Client: The target is a DUF2017 domain-containing protein from Microbacteriaceae.

Target sequence: MRVTRAGGEIVLEFADGESDVLRSLVDQYLEVVGSEVGSDPAHERLFPVAYRDDAPAAEEFTRYTRAGLVDRKAANAAQVSLALDEETVRLSPDAAERWLPLLTDLRLVIADRLGIRADDDEIPDTPAGEVYTWLGHLQESIITLLEES

Starting Fv, with heavy (HC) and light (LC) chains each numbered sequentially: VH: DVQLQESGPSLVKPSQTLSLTCSVTGDWISLLDQSWIRKFPGNRLEYMGYVELDLYPYYNPSLKSRISITRDTSKNQYYLDLNSVTTEDTATYYCANGPRLYWGQGTLVTVSA VL: DIVLTQSPATLSVTPGNSVSLSCRASQSVTILLHWYQQKSHESPRLLIKYSEYRLSGIPSRFRGRGRGTRFRLSINSVETEDFGMYFCQQRNNSPRTFGGGTKLEIK

Predicted complex (target, then binder):
């Protein structure tokens, strides 16, 4: 893949199959985001940890705010997935900034599956490990171009 | 191009394991999610589960104790095993590629004594 | 599980006329609703993803809309090739669930 700047836009050019891989990861991610608490350990990696020794009413408020976060994550993921319908993706800086949280979330899901918990943990020499590394490169490329403006 | 083809027995006896194979063409197929869906008589569709990469599969909770989805990347094949079948498992079974929603042609499996 | 209720169960239409199919979710699924078509002896085909986005190669007479709990699929000027079953699917919550379908048939 190539990540470049052209005319104030960030341009993503995907090689054969790369956009399909990313769409597939978004598809899995949406299942994780929409899962019930406790049914998928990766789900908890995606949401802020808030705990209190509180009454049930406070627990209900926490559940309500999580629903809003679920909806925002799902909507952002859908927009990214739709942009991937093209082999070349052109993003305004604002759109590119919205990709970054999704890329972080995708890496957190894969990291949970792989048992990666710290920055210096070894990344397995496997298909999932290669995808994890590839997502990191994509994210770093976008960040670098956003910082140059 | 991605093409999917289901194969396996068309008749299975109650209490046995239903085993199906999805053969897929594509250079990067091990990197994409592959799912199983079934359609019951009467047009009810059920999402059964998927596997993606070399990661742990997801299963519909209604099937969790009976279902196994596995793969062999060297053969570009995905497998469905459904244990302890009953006549209620009679359905047309489809494999599908999630991101582009390519579906196989489907295979009818009848569970009958 | 999220229940998707499709109505009507059967819709009879003369080719050339327009129709609208309804899908109602038991709770909000945001925009994470897909529409599939299945003709006799064929596998399902995705028409619309994320409520309103038509896949490449799908005729423009198919239009989706909706958000939250109420969704519609419109078919302007129905053609003879459009007859068959139509299913909605939500992907906002696990497990992913399908509606019971609407049969579009010739009047």
């Amino acid at each position: 893949m190539r990540v470049t700047r052209a005319g104030g836009e960030i341009v993503l050019e995907f090689a054969d199959g790369e956009s399909d891989v990313l769409r597939s990861l978004v598809d899995q991610y949406l299942e994780v985001v929409g899962s019930e608490v406790g049914s998928d350990p990766a789900h908890e990696r995606l949401f802020p940890v808030a705990y209190r020794d509180d009454a049930p009413a406070a627990e209900e408020f926490t559940r309500y705010t999580r629903a809003g976060l679920v909806d925002r994550k799902a909507a952002n993921a859908a927009q990214v997935s739709l942009a991937l319908d093209e082999e070349t993706v052109r993003l305004s800086p604002d759109a590119a900034e919205r990709w970054l949280p999704l890329l972080t979330d995708l890496r957190l899901v894969i990291a949970d599956r792989l048992g990666i918990r710290a920055d210096d943990d070894e990344i397995p020499d496997t298909p999932a490990g290669e995808v994890y590394t590839w997502l990191g490169h994509l994210q770093e490329s976008i960040i670098t171009l956003l910082e140059e403006s | 191009d991605v093409q999917l083809q289901e194969s396996g027995p068309s008749l299975v006896k109650p209490s046995q394991t239903l085993s199906l194979t999805c053969s897929v063409t594509g250079d990067w197929i091990s990197l994409l999610d592959q799912s199983w869906i079934r359609k019951f008589p009467g047009n009810r569709l059920e999402y059964m589960g998927y596997v993606e990469l070399d990661l742990y599969p997801y299963y519909n909770p209604s099937l969790k104790s009976r279902i196994s989805i596995t793969r062999d990347t060297s053969k570009n094949q995905y497998y469905l095993d459904l244990n302890s079948v009953t006549t209620e498992d009679t359905a047309t079974y489809y494999c599908a590629n999630g991101p582009r929603l390519y579906w196989g042609q489907g295979t009818l499996v009848t569970v009958s004594a | 599980d999220i229940v998707l209720t499709q109505s009507p169960a059967t819709l009879s239409v003369t080719p050339g006329n327009s129709v609208s199919l309804s899908c109602r979710a038991s709770q909000s699924v945001t925009i994470l609703l897909h529409w599939y078509q299945q003709k006799s002896h064929e596998s399902p085909r995705l028409l619309i993803k994320y409520s309103e986005y038509r896949l490449s190669g799908i005729p423009s007479r198919f239009r989706g809309r909706g958000r939250g709990t109420r969704f519609r699929l419109s078919i302007n000027s129905v053609e003879t090739e459009d007859f068959g079953m139509y299913f909605c699917q939500q992907r906002n919550n696990s497990p992913r669930t399908f509606g019971g379908g609407t049969k579009l048939e010739i009047k």

Consultant: All structures and binding effects here are computed, not measured.

Client: LC N93, in CDR-L3, only grazes target G34. Does N93->R give the target a stronger partner?

Consultant: Yes, a stronger predicted partner, and it becomes the working design. Arginine reaches target V70, hydrogen-bonds to A67's backbone and forms a salt bridge with D71. Length and positive charge probably suit this acidic spot.

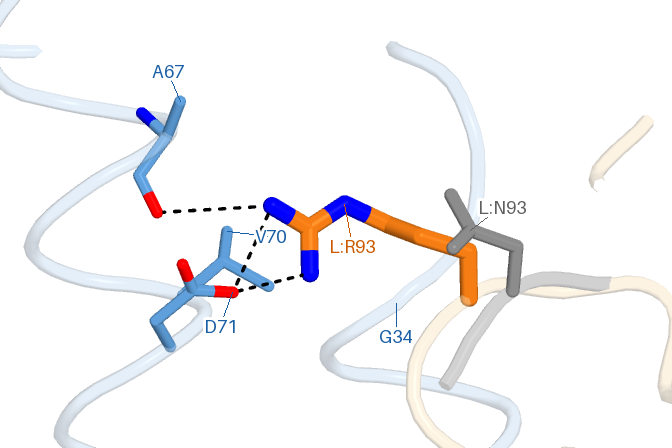
LC N93->R near target G34, A67, V70 and D71, with the old side chain gray, the new orange and the target blue. Only one of the repeated predictions is pictured each time, with dashes for its possible hydrogen bonds; the text follows the consensus of the predictions, so the two can differ.

Client: LC P95 just brushes target E31. Is P95->D bad news for binding?

Consultant: Yes, predicted binding suffers badly. Aspartate finds no steady contact, the binder shifts, and HC hydrogen bonds to target S24 and Q28 disappear. Proline may be bracing the loop.

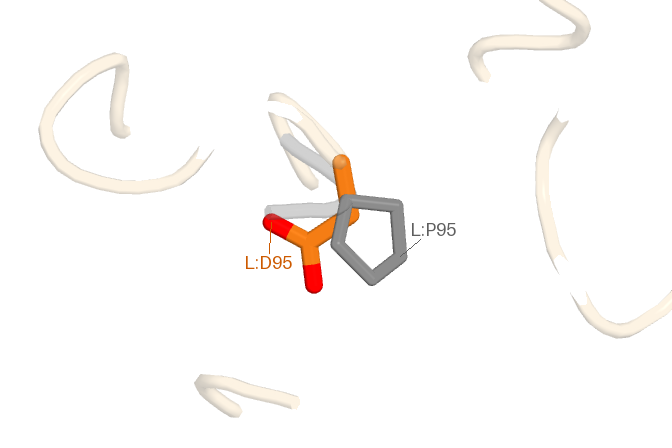
LC P95->D, with the old binder overlaid on the new pose.

Client: HC R100 salt-bridges target D20, and LC T30 rests against target D71. How would you classify binding after HC R100->K with LC T30->K?

Consultant: Sharply decreased, by prediction. Both lysines keep those contacts, but LC R93 loses its bridge to target D71. K30 might compete with it, though either change could be responsible.

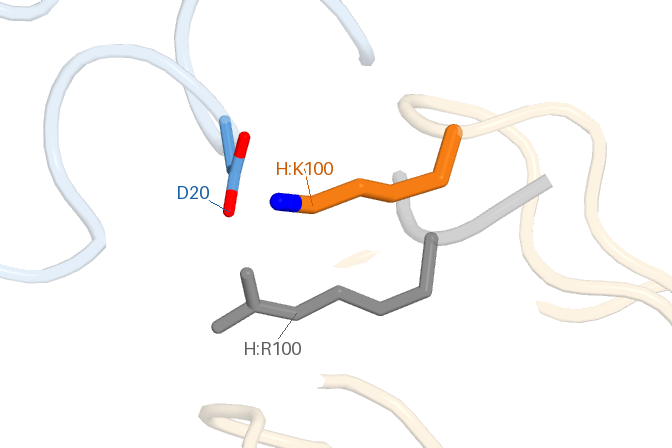
HC R100->K beside target D20.

Client: LC Y50, in CDR-L2, lies against target A78, S81 and L82. Is Y50->I worth it?

Consultant: Probably not; binding is predicted to fall. Isoleucine keeps A78 and L82 but misses S81, suggesting that the broad ring covers this helix better.

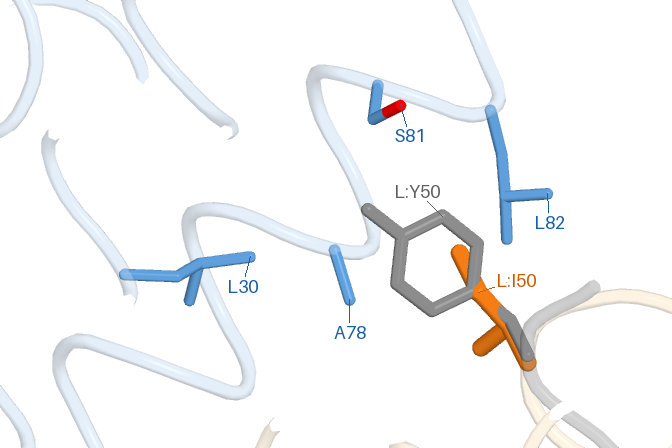
LC Y50->I with target L30, A78, S81 and L82.

Client: HC L31 has no steady contact, and LC Y53 leans on target L82. Can I order HC L31->F with LC Y53->S without losing binding?

Consultant: Yes, binding is expected to improve, and both join the working design. F31 still lacks a steady partner, and S53 only skims target L82 and D85, so the contacts don't explain the gain.

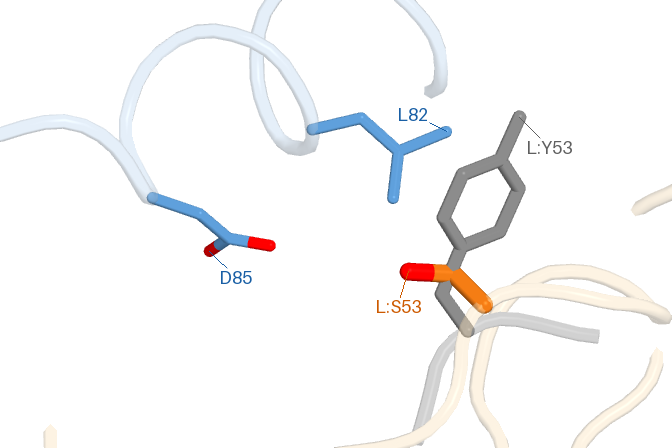
LC Y53->S near target L82 and D85.

Client: HC E52 hydrogen-bonds to target S24 and L25's backbone, while LC R91 salt-bridges target D27. Does HC E52->H with LC R91->Y do anything to binding?

Consultant: Not really; the prediction is neutral, so neither is kept. Histidine sits against target S24 and L25 and hydrogen-bonds to Q28, while tyrosine gives up the bridge. Gains and losses may cancel.

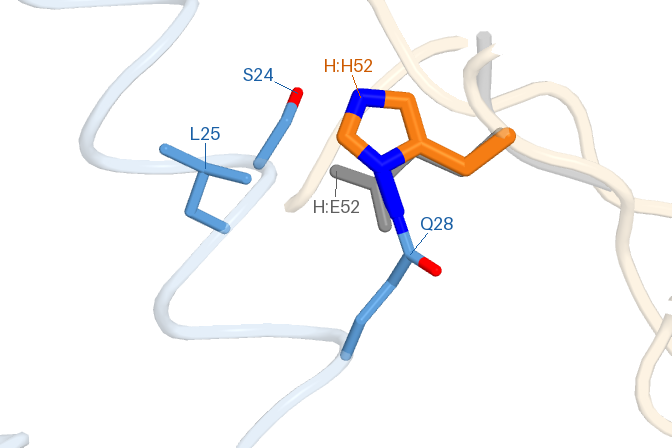
HC E52->H among target S24, L25 and Q28.

Client: LC N92 hydrogen-bonds to target D71. Would N92->L make a stronger partner than the working design?

Consultant: No, a weaker one in the prediction. Leucine only grazes target L30, G34 and A74, and neighboring LC R93 and S94 each lose a contact. In this setting, it apparently packs too loosely to repay the lost bond.

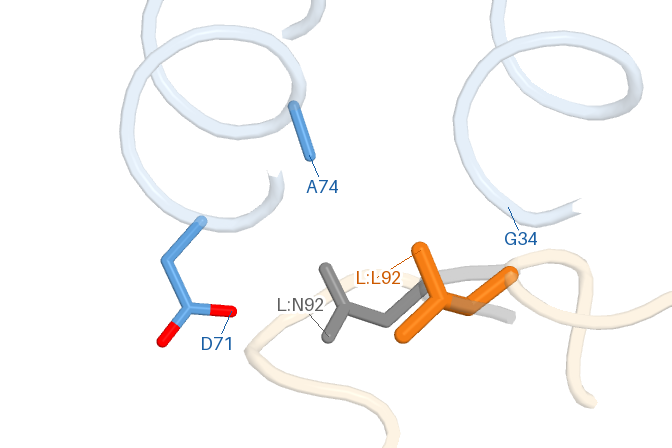
LC N92->L near target G34, D71 and A74.

Client: LC N92 has that bond, and LC S94 hydrogen-bonds to target E31. Is N92->D with S94->A bad news?

Consultant: Yes, predicted binding drops steeply. D92 puts negative charge beside target D71. A94 keeps contact with target G34 and S35 but loses the E31 bonds. Repulsion and the missing hydroxyl could both contribute.

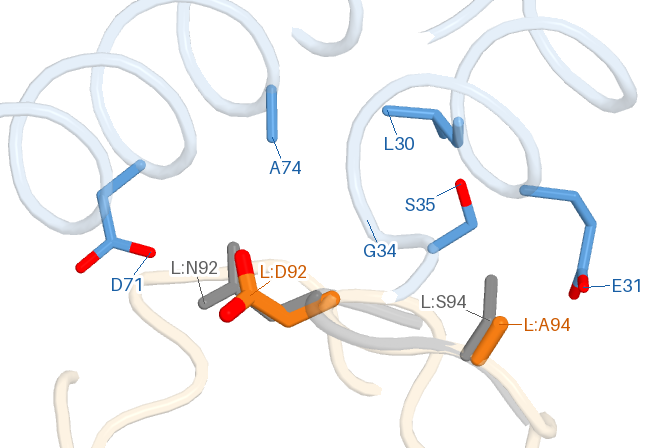
LC N92->D and S94->A with target L30, E31, G34, S35, D71 and A74.

Client: HC Y56 hydrogen-bonds to target R113, and LC R91 pairs with target D27. Classify the effect of HC Y56->F with LC R91->G.

Consultant: Decreased, as modelled. Both polar links vanish. Since the tyrosine variant lost the D27 bridge without a net cost, I suspect the missing Y56 hydroxyl or glycine's flexibility and lack of bulk.

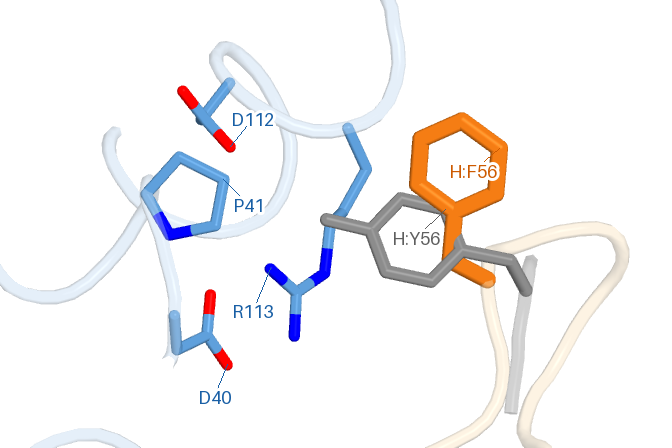
HC Y56->F near target D40, P41, D112 and R113.

Client: HC P99, in CDR-H3, sits against target D20 and S24. Is P99->S worthwhile?

Consultant: Not for binding; little difference is expected, so proline stays. Serine touches those residues only lightly, suggesting that this packing contributes little.

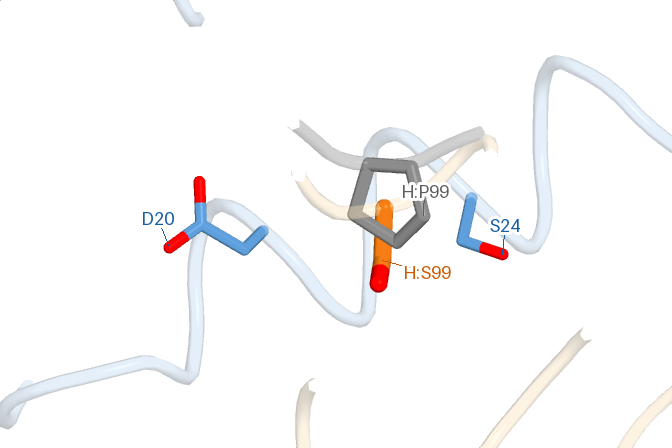
HC P99->S beside target D20 and S24.

Client: LC L32 contacts target L30 and A74, and LC N92 still bonds to target D71. Can I safely order LC L32->V with N92->L?

Consultant: Yes, predicted binding improves, and the working design takes both. V32 keeps target L30, L92 settles against G34, and LC T30 and Y50 pick up target A74 and L30, respectively. Leucine at 92 hurt alone, so the smaller valine may let this patch fit closer. Valine alone is untested.

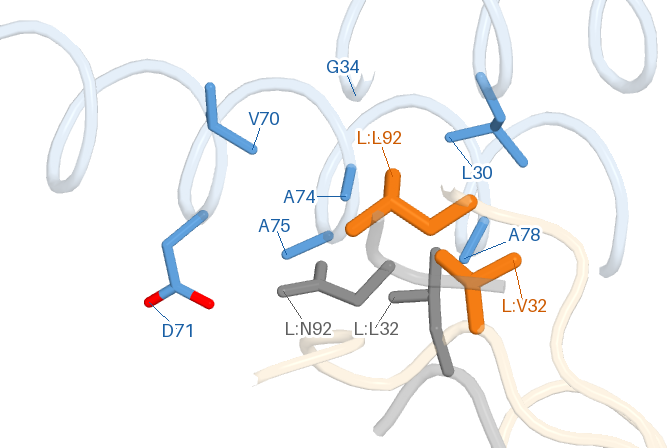
LC L32->V and N92->L with target L30, G34, V70, D71, A74, A75 and A78.

Client: LC S53 now touches target L82. Does S53->K affect binding at all?

Consultant: Not appreciably in the prediction, so serine stays. Lysine also rests on L82 but forms no bridge to nearby target D85, which may be why its charge adds nothing.

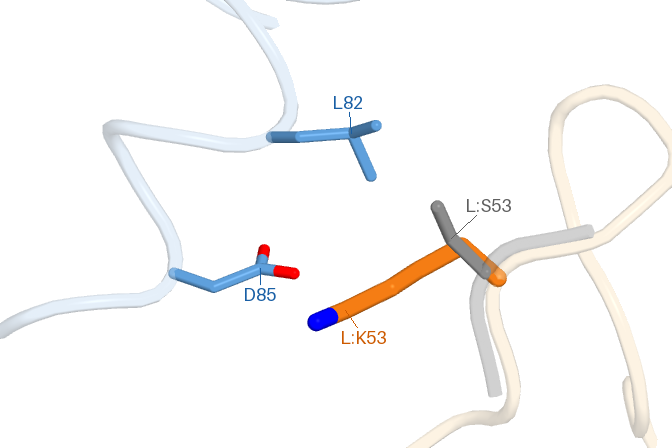
LC S53->K near target L82 and D85.

Client: HC L32 contacts target D20, while HC Y50 grazes target Q28 and E31. Does HC L32->I with Y50->Q make a stronger partner?

Consultant: No, a roughly equivalent one by prediction, and neither is kept. Isoleucine adds target V21 and S24, and glutamine hydrogen-bonds to E31. The contacts don't explain why no gain follows.

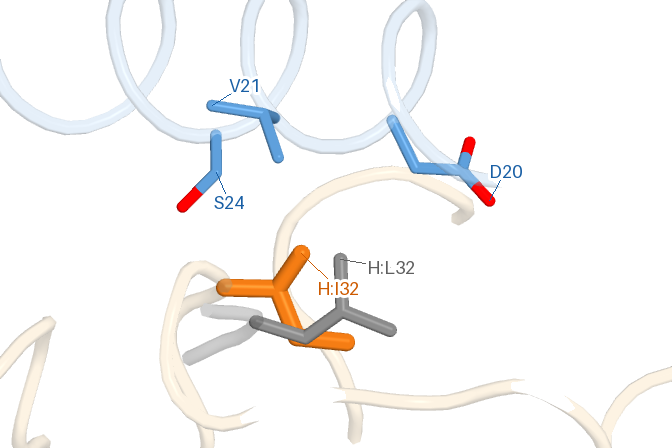
HC L32->I with target D20, V21 and S24.

Client: HC L53 nestles against target A128 and V131, and LC L92 against target G34. Is HC L53->W with LC L92->Q bad news?

Consultant: Yes, predicted binding suffers. Glutamine restores a hydrogen bond to target D71, and tryptophan reaches L25 and I110, but HC D54 loses its hold on target T126, P127 and A128. The bulky ring may displace it, though the changes aren't tested separately.

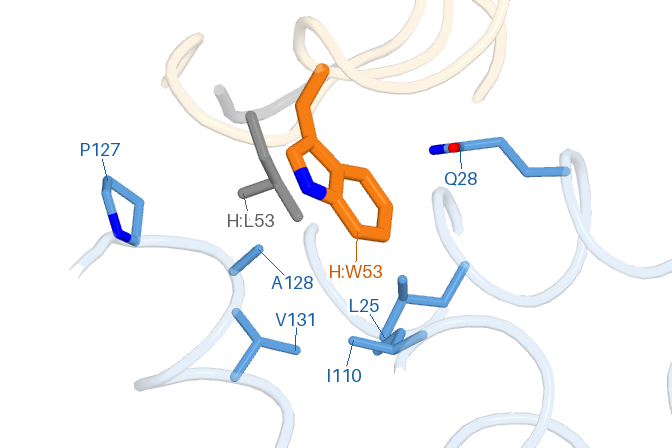
HC L53->W among target L25, Q28, I110, P127, A128 and V131.

Client: Which design is best overall?

Consultant: The one carrying HC L31->F and LC L32->V, Y53->S, N92->L and N93->R, predicted to bind far better than the start.

Its sequence: VH: DVQLQESGPSLVKPSQTLSLTCSVTGDWISFLDQSWIRKFPGNRLEYMGYVELDLYPYYNPSLKSRISITRDTSKNQYYLDLNSVTTEDTATYYCANGPRLYWGQGTLVTVSA VL: DIVLTQSPATLSVTPGNSVSLSCRASQSVTIVLHWYQQKSHESPRLLIKYSESRLSGIPSRFRGRGRGTRFRLSINSVETEDFGMYFCQQRLRSPRTFGGGTKLEIK

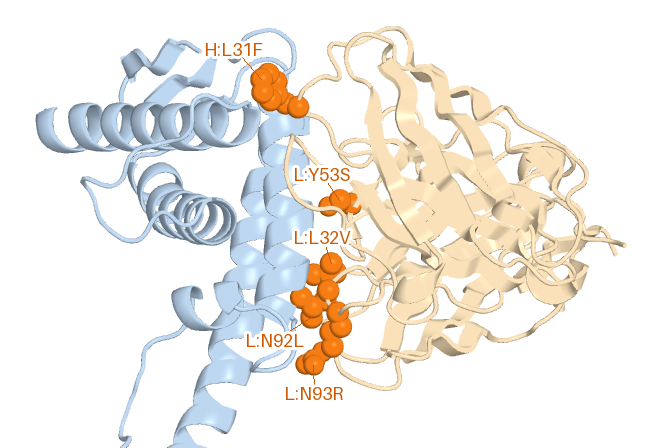
The final complex, with the target pale blue, the binder pale orange and changed side chains as orange spheres.

Client: What does this target want from a binder?

Consultant: The predictions favor positive side chains facing its acidic residues: HC R100 at target D20, LC R91 and R96 at D27, R96 also at E31, and LC K49 at D85. Most are not tested individually. Arginine is favored at LC 93, although in the final model it lies against target G34 and LC R67 bridges D71.

They also favor broad LC Y50 over target A78, S81 and L82, and nonpolar LC V32 and L92, as a pair, at target L30 and G34. The best design keeps HC D33 and E52 hydrogen-bonding to target S24, and HC L53, D54 and L55 gripping the region around target A128.

Avoid aspartate in place of LC P95, isoleucine at LC 50, and leucine at LC 92 while LC 32 is still leucine. Acid beside target D71, loss of the LC S94 or HC Y56 hydroxyl, glycine at LC 91, tryptophan at HC 53 and lysines at HC 100 and LC 30 are also suspect, though only from paired changes.